Minibinder design against a Rhizobiaceae head decoration protein

A histidine on a loop, set between a valine and a short helix, marks the binding site on this head decoration protein from Rhizobiaceae. Around it lie leucines and valines, with lysines toward one side. The binder was a 67-residue miniprotein that faced the site with two helices. All structures and binding effects here were computed and would need to be confirmed by experiment.

Target sequence: MVYTAPKLAGNFVLVEVHEILSRDEYTLKQDAAEYKVGTLVISEYATGAKTGKYVRATQTLVDAEAGADFAVVFDNVDASAADTKAAVFHQLGVVKGANLVLDASITVAETKALLAKQTIKVL

Starting binder sequence: SEREELREFVAEVVERVREIRKRFYGGPPASPSPKEKEKFKEMLRTVKKRLREMADEYGIDIDLDDL

A model of the two together, with the target as the first chain:
């Protein structure tokens, strides 16, 4: 099992191939609601191009942009005041589907298909 | 089956790591310093160990010798 010093951070990670490869720092777009550990986020688009920011994934956003990429928020993030840089898990590992925080529009089964494209297995 | 899906996943990870290694060592524009090479080798040792642990846990026979 993955060792974590914080009790919540990375609680969805079952296998991390390597921290340098699997984790990155993404900009989460300002949102009044906290991004909880395990939240699925999707690359934001404006004018047909990625903005460099990530937002909560919804089925509408997934359907809108076939080229979108995804990540899972690694620890709780308060972005209520501004866009906020945060650690995410974005590739090369195995995650526990039950510990993901998904918008009501997205199932675990669909998340499995989306994350498989980034070499993330959902169990 | 779940075991076959996990075998395929491990194989995919091995291929992704090979691609990363190839780009790291593979010539222009990559010119890693001796210190960067040592850090990358240490990272690869850790990755190989974790892939072996996954293979053992899931009962998968994988070849990591060329990684």
């Amino acid at each position: 099992m993955v060792y974590t010093a914080p009790k919540l951070a990375g609680n969805f990670v079952l296998v991390e191939v390597h921290e340098i490869l699997s984790r990155d720092e993404y900009t989460l777009k300002q949102d009044a609601a906290e991004y909880k550990v395990g939240t699925l986020v999707i690359s934001e688009y404006a004018t047909g191009a990625k903005t460099g920011k990530y937002v909560r994934a919804t089925q509408t956003l997934v359907d809108a942009e076939a080229g979108a990429d995804f990540a899972v928020v690694f620890d709780n993030v308060d972005a209520s005041a501004a866009d906020t840089k945060a650690a995410v898990f974005h590739q090369l590992g195995v995650v526990k589907g039950a510990n993901l925080v998904l918008d009501a529009s997205i199932t675990v089964a669909e998340t499995k298909a989306l994350l498989a494209k980034q070499t993330i297995k959902v169990l | 089956s779940e075991r076959e899906e996990l075998r395929e996943f491990v194989a995919e990870v091995v291929e992704r790591v090979r691609e990363i290694r190839k780009r790291f060592y593979g010539g222009p524009p990559a010119s890693p310093s001796p210190k960067e090479k040592e850090k990358f080798k240490e990272m690869l040792r850790t990755v190989k160990k974790r892939l072996r642990e996954m293979a053992d846990e899931y009962g998968i026979d994988i070849d990591l010798d060329d990684l």

In the starting model, the binder's first helix laid Phe9 against target Gly93, Val94, Thr119 and Lys121, while Arg16 hydrogen-bonded to target Gln91 and Thr119. From the second helix, Met43, Thr46 and Val47 gathered around target His18. Each variant was made from the running best, initially this design.

Computationally, the binder carrying I20L bound comparably to the running best, and the mutation was not kept. Both isoleucine and leucine at this first-helix position rested on target Leu21. That nonpolar contact apparently tolerated either branching pattern.

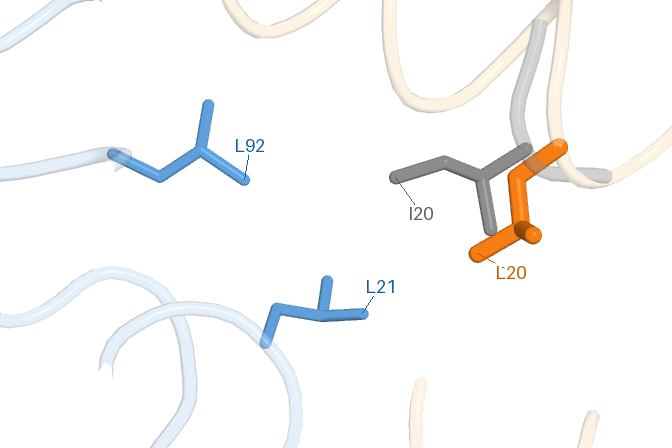
I20L beside target Leu21 and Leu92, with the old side chain in gray, the new one in orange and target residues in blue. Each close-up shows one of several predicted models, with close polar atoms joined by dashes; the text follows the consensus of the predictions, so the two can differ.

The predicted consequence of E12P/M54I for complex formation was a loss, so the pair was dropped. Binder Glu12 had hydrogen-bonded to target Thr119, and binder Met54 had touched target Val15, but the variant could not be placed reliably on the target. Proline lacks the backbone NH that a helix needs and may have distorted the first helix, although M54I could also have contributed.

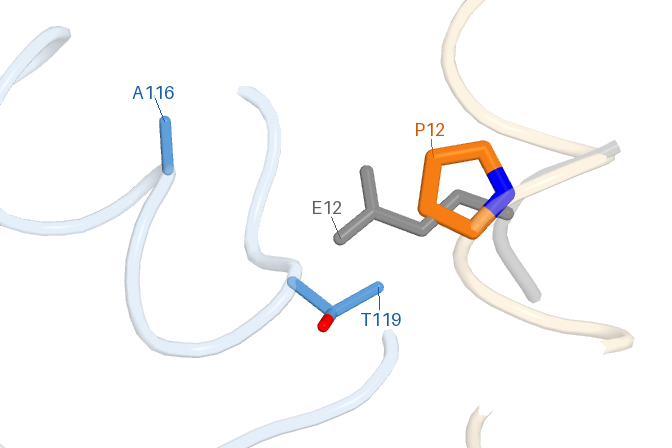
E12P with target Ala116 and Thr119.

Applied to the running best, E53K was predicted to favor binding, and it was carried forward. Neither glutamate nor lysine at this second-helix position made lasting contact with the target, so the contacts did not explain the gain. The charge reversal may have acted through longer-range electrostatics or within the binder itself.

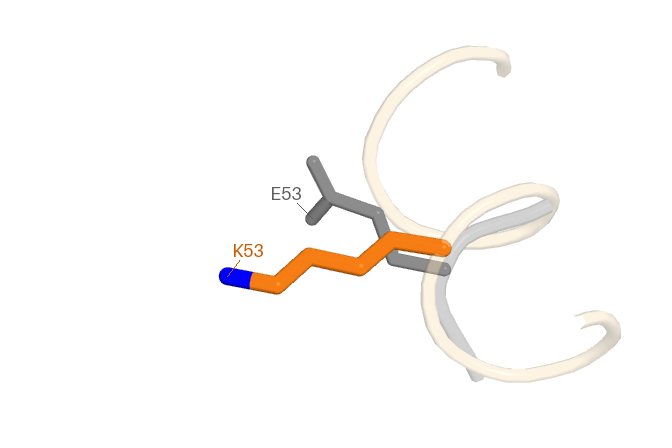
E53K, with no target residue near enough to draw.

The F9Y variant's modelled binding paralleled the running best, which stayed in place. Binder Phe9 lay against target Gly93, Val94, Thr119, Ile120 and Lys121. Tyrosine preserved most of that packing and added hydrogen bonds to the backbone of target Gly93 and Thr119. These may only have repaid the cost of taking a hydroxyl out of water.

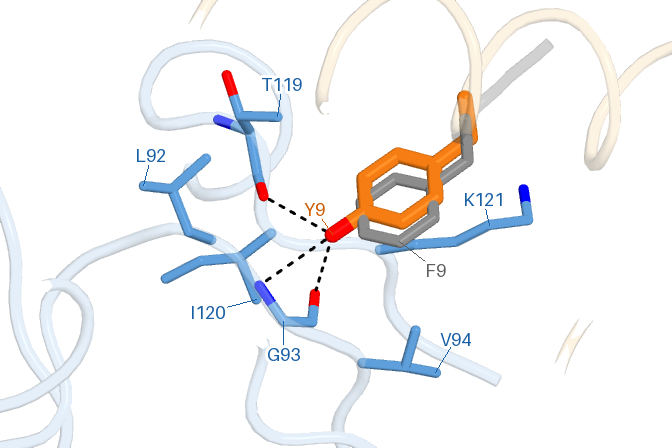
F9Y among target Leu92, Gly93, Val94, Thr119, Ile120 and Lys121.

Applied to this binder, E2V/E12T was predicted to be neutral for binding and was set aside. Near the start of the first helix, Val2 grazed target Leu123, where Glu2 had made no stable contact. Binder Thr12 still leaned on target Thr119 but lacked the glutamate's hydrogen bond. Either that bond mattered little or the changes offset each other.

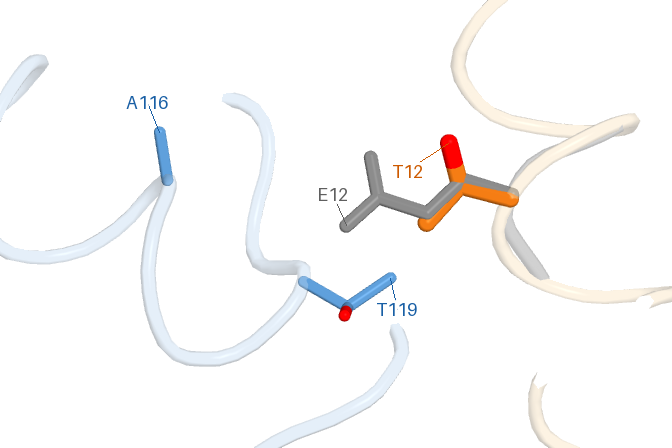
E12T next to target Ala116 and Thr119.

Within the binder, R16K/M43I did not appreciably alter predicted affinity, and neither mutation was retained. Binder Lys16 stayed against target Leu92 but gave up the arginine's hydrogen bonds to Gln91 and Thr119. Binder Ile43 kept the methionine's contacts with target His18 and Leu21 and also reached target Ile20. Elsewhere, binder Glu12 parted from target Thr119. The added nonpolar packing may have balanced the lost polar contacts.

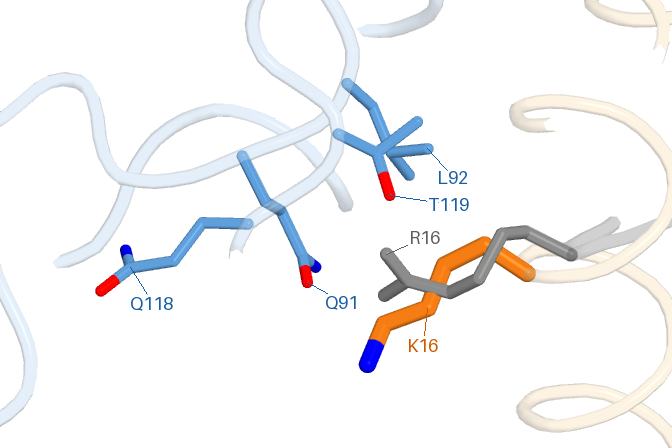
R16K with target Gln91, Leu92, Gln118 and Thr119.

In the computation, the binder carrying L6I/R16Y bound more favorably than the running best and replaced it. In the first helix, Leu6 had rested on target Lys121, whereas Ile6 lightly touched target Val94 and Leu123. Binder Tyr16 lost the arginine's bond to target Thr119, kept a hydrogen bond to Gln91, and packed on Leu21 as well as Leu92. Binder Phe9 also reached target Leu92. An aromatic ring with a polar tip plausibly suited two leucines beside a glutamine, but the gain belonged to the pair of mutations.

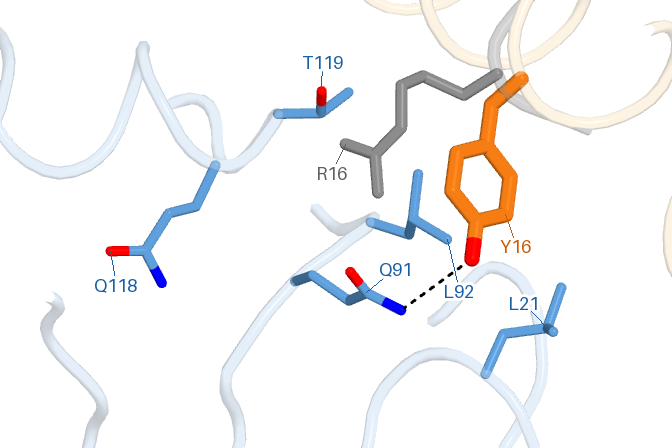
R16Y near target Leu21, Gln91, Leu92, Gln118 and Thr119.

For E4D/M54L, the computed effect on complex formation was a gain, and both mutations joined the running best. Binder position 4, in the first helix, had no persistent target contact as either acid. In the second helix, Leu54 sat on target Val15 just as the methionine had. Leucine is less flexible and might have cost less to fix in place, but the contacts showed no clear cause, and neither mutation was tested alone.

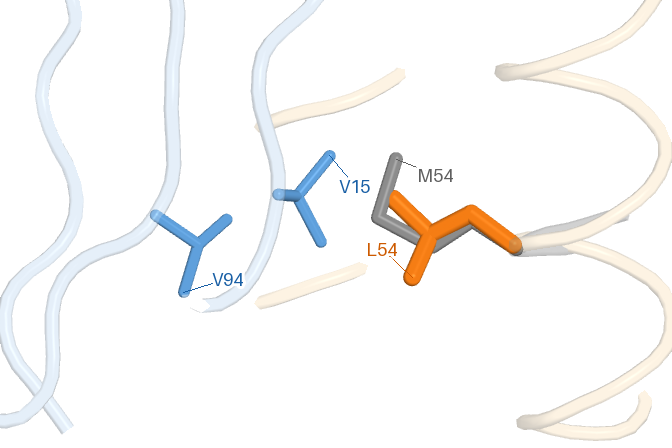
M54L beside target Val15 and Val94.

Introduced into the running best, K41R was binding-neutral in the prediction and was not adopted. Neither side chain at this second-helix position engaged the target steadily. The exchange also preserved the positive charge, which fitted the lack of effect.

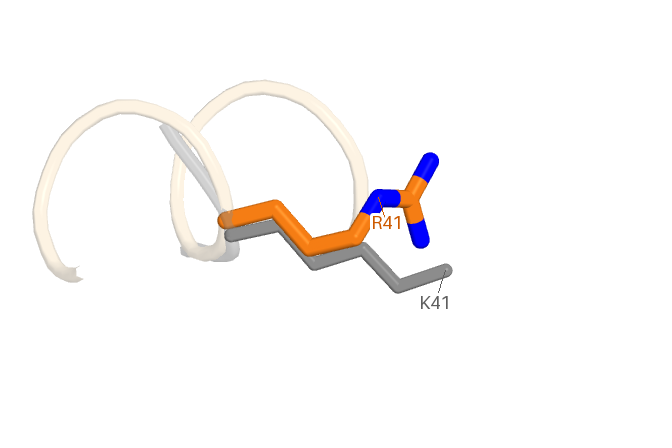
K41R, with no target residue within drawing distance.

The R18A/M43I variant's predicted binding fell short of the running best, so it was discarded. Binder position 18, in the first helix, had no regular target contact before or after. Binder Ile43 again added target Ile20 to its contacts with His18 and Leu21, while binder Tyr16 lost touch with target Leu21. M43I had earlier appeared in a neutral pair, when position 16 was lysine. Isoleucine may have fitted less well alongside tyrosine, or Arg18 may have supported the binder's own structure.

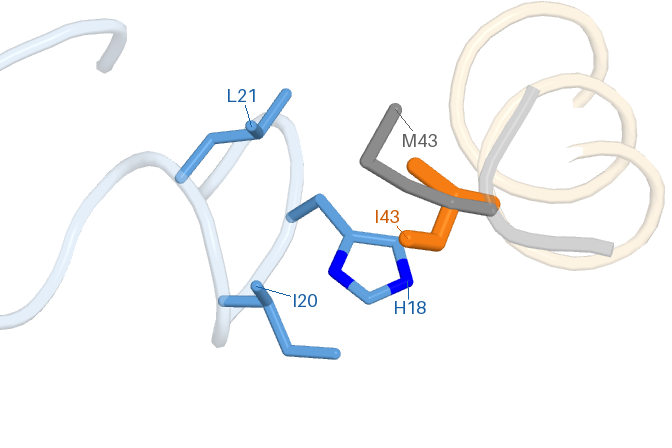
M43I against target His18, Ile20 and Leu21.

In this binder, K53I/L54M was predicted to be detrimental to binding and was rejected. Position 53 remained clear of the target, and the restored Met54 met target Val15 as leucine had, so the contacts offered no explanation. The result was consistent with the earlier gains at these second-helix positions, but did not show which mutation was responsible.

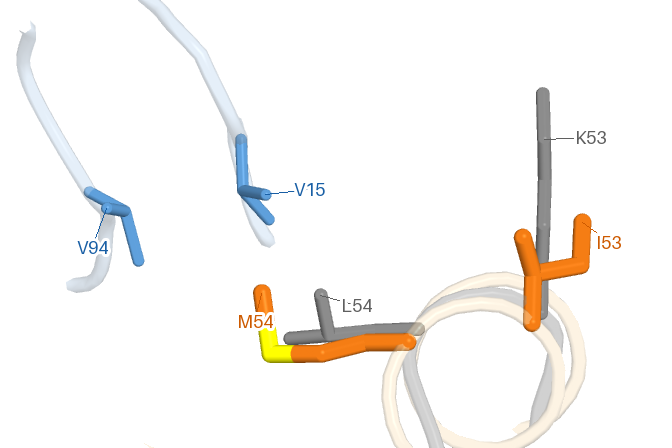
L54M and K53I, shown with target Val15 and Val94.

The E12L change left the binder's computed affinity about the same and was not carried forward. Binder Leu12 packed on target Thr119 without the hydrogen bond that glutamate had made. Together with the threonine variant, this suggested that the bond was dispensable as long as a side chain still covered that spot.

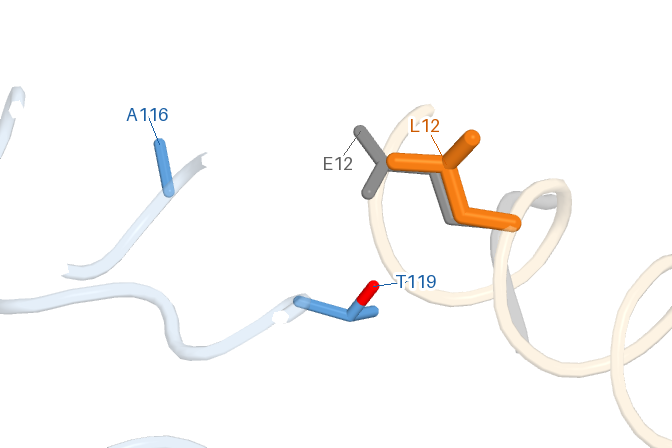
E12L alongside target Ala116 and Thr119.

Computationally, the binder carrying Y16R/V47A bound less favorably than the running best, which was retained. Binder Arg16 recovered its hydrogen bond to target Thr119 but did not reach Leu21. In the second helix, Val47 had touched target Val17 and His18, while the smaller alanine touched only Val17. Binder Phe9 also lost contact with target Val17 and Leu92. Thinner packing across the site was a plausible cause, though it could not be assigned to one mutation.

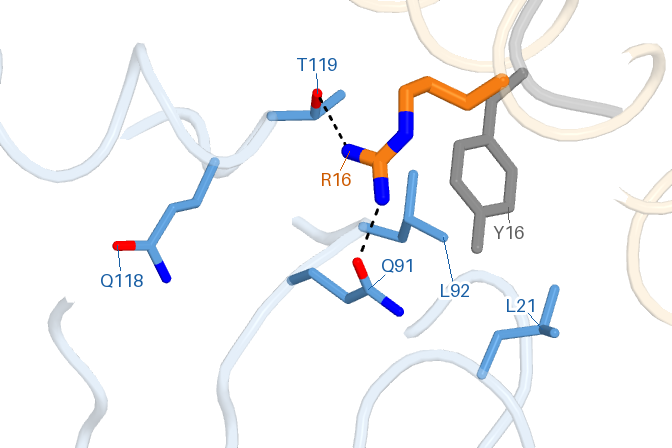
Y16R with target Leu21, Gln91, Leu92, Gln118 and Thr119.

The modelled consequence of F9N for complex formation was a large loss, and it was not kept. By then binder Phe9 contacted target Val17, Leu92, Gly93, Val94, Thr119 and Lys121. With asparagine there, no dependable binding arrangement emerged. A small polar amide presumably could not fill this largely nonpolar pocket as phenylalanine and tyrosine had.

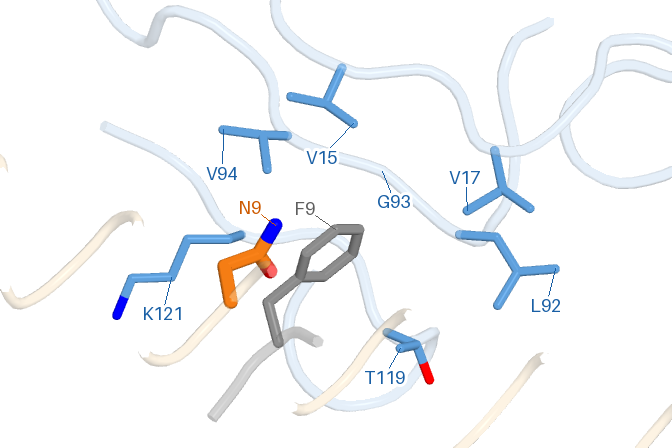
F9N amid target Val15, Val17, Leu92, Gly93, Val94, Thr119 and Lys121.

Applied to the running best, V13A/Y16R was predicted to be binding-neutral, and the design stayed unchanged. In the first helix, Val13 had packed on target Val17, whereas alanine only brushed Leu92 and Thr119. Binder Arg16 hydrogen-bonded to target Gln91 and the backbone of Lys117, and lay against Leu92, Gln118 and Thr119. The smaller neighbor may have let arginine settle differently. Tyrosine was therefore not essential, and the result cast suspicion on V47A in the earlier Y16R pair.

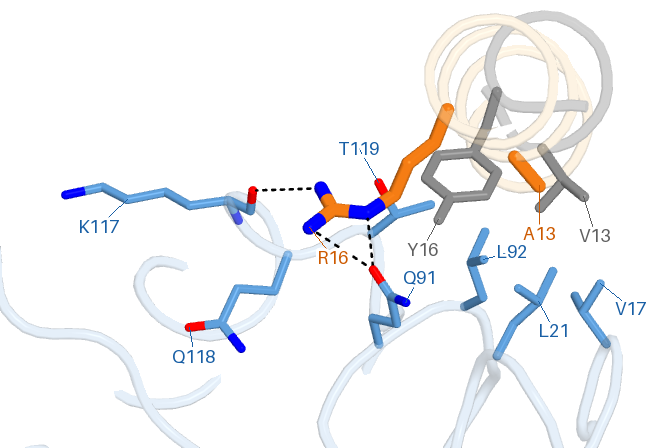
Y16R and V13A with target Val17, Leu21, Gln91, Leu92, Lys117, Gln118 and Thr119.

The I6V/M43K variant's computed binding was far poorer than that of the running best, and it was abandoned. Binder Ile6 had packed on target Val94, and binder Met43 on target His18 and Leu21, but the variant had no convincing placement on the target. Lysine would have brought a charge to a patch that accepted methionine or isoleucine, making it the likelier cause. The shorter Val6 could not be ruled out.

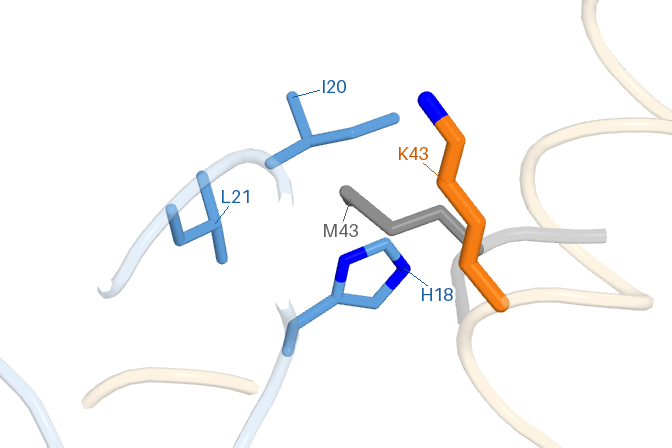
M43K near target His18, Ile20 and Leu21.

Applied to this binder, Y16H/R50Q was predicted to be strongly detrimental to binding and was left out. Binder His16 hydrogen-bonded to target Gln91 and Thr119 and touched Leu92, but no longer covered Leu21. In the second helix, Arg50 had bonded to the backbone of target Glu16 and Val17 and formed a salt bridge with Glu19. The shorter, neutral glutamine kept only the bond to Glu16. Since other variants had lost the Leu21 contact without such a drop, R50Q seemed the stronger suspect, although it was never isolated.

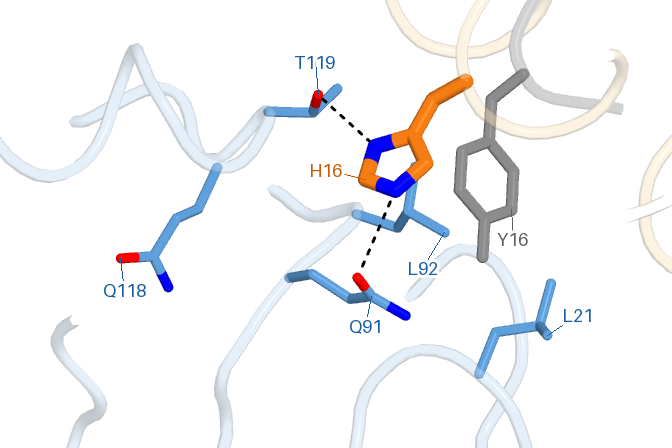
Y16H beside target Leu21, Gln91, Leu92, Gln118 and Thr119.

The best design overall combined E4D/L6I/R16Y/E53K/M54L. It was predicted to bind far better than the starting design, with a confidently modelled interface.

Final binder sequence: SERDEIREFVAEVVEYVREIRKRFYGGPPASPSPKEKEKFKEMLRTVKKRLRKLADEYGIDIDLDDL

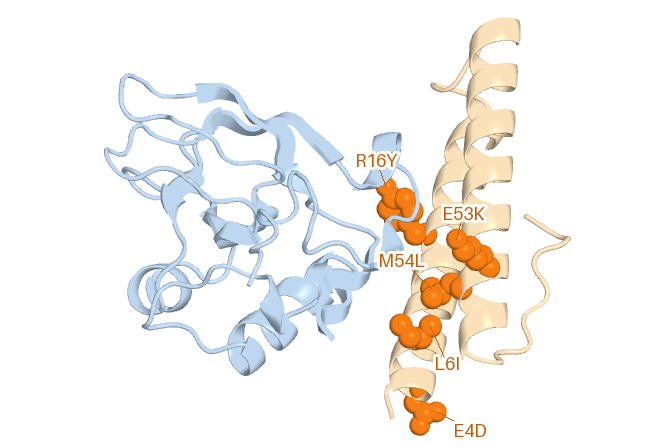
The final complex, with the target in pale blue, the binder in pale orange and side chains that differ from the start as orange spheres.

The predictions most clearly favored an aromatic ring at binder position 9, either phenylalanine or tyrosine, in the pocket around target Leu92, Gly93, Val94 and Thr119. At position 16 they favored tyrosine, spanning target Leu21 and Leu92 and bonding to Gln91, though arginine did comparably alongside Ala13. Mostly on the evidence of paired mutations, they also favored nonpolar packing from Ile6 on target Val94, Met43 and Val47 around target His18, and Leu54 on target Val15, with Arg50 reaching the target backbone and Glu19. Binder Lys53 helped without a visible contact. In the final model, binder Glu5 and Glu8 paired with target Lys112 and Lys121, but neither was varied.

Binder positions 12, 20 and 41 tolerated some substitution, and extra hydrogen bonds did not by themselves improve predicted binding. The predictions argued most directly against a small polar residue at position 9. With less certainty, they also argued against proline within the first helix, a charge at position 43, a smaller side chain at position 47, and the loss of arginine at position 50.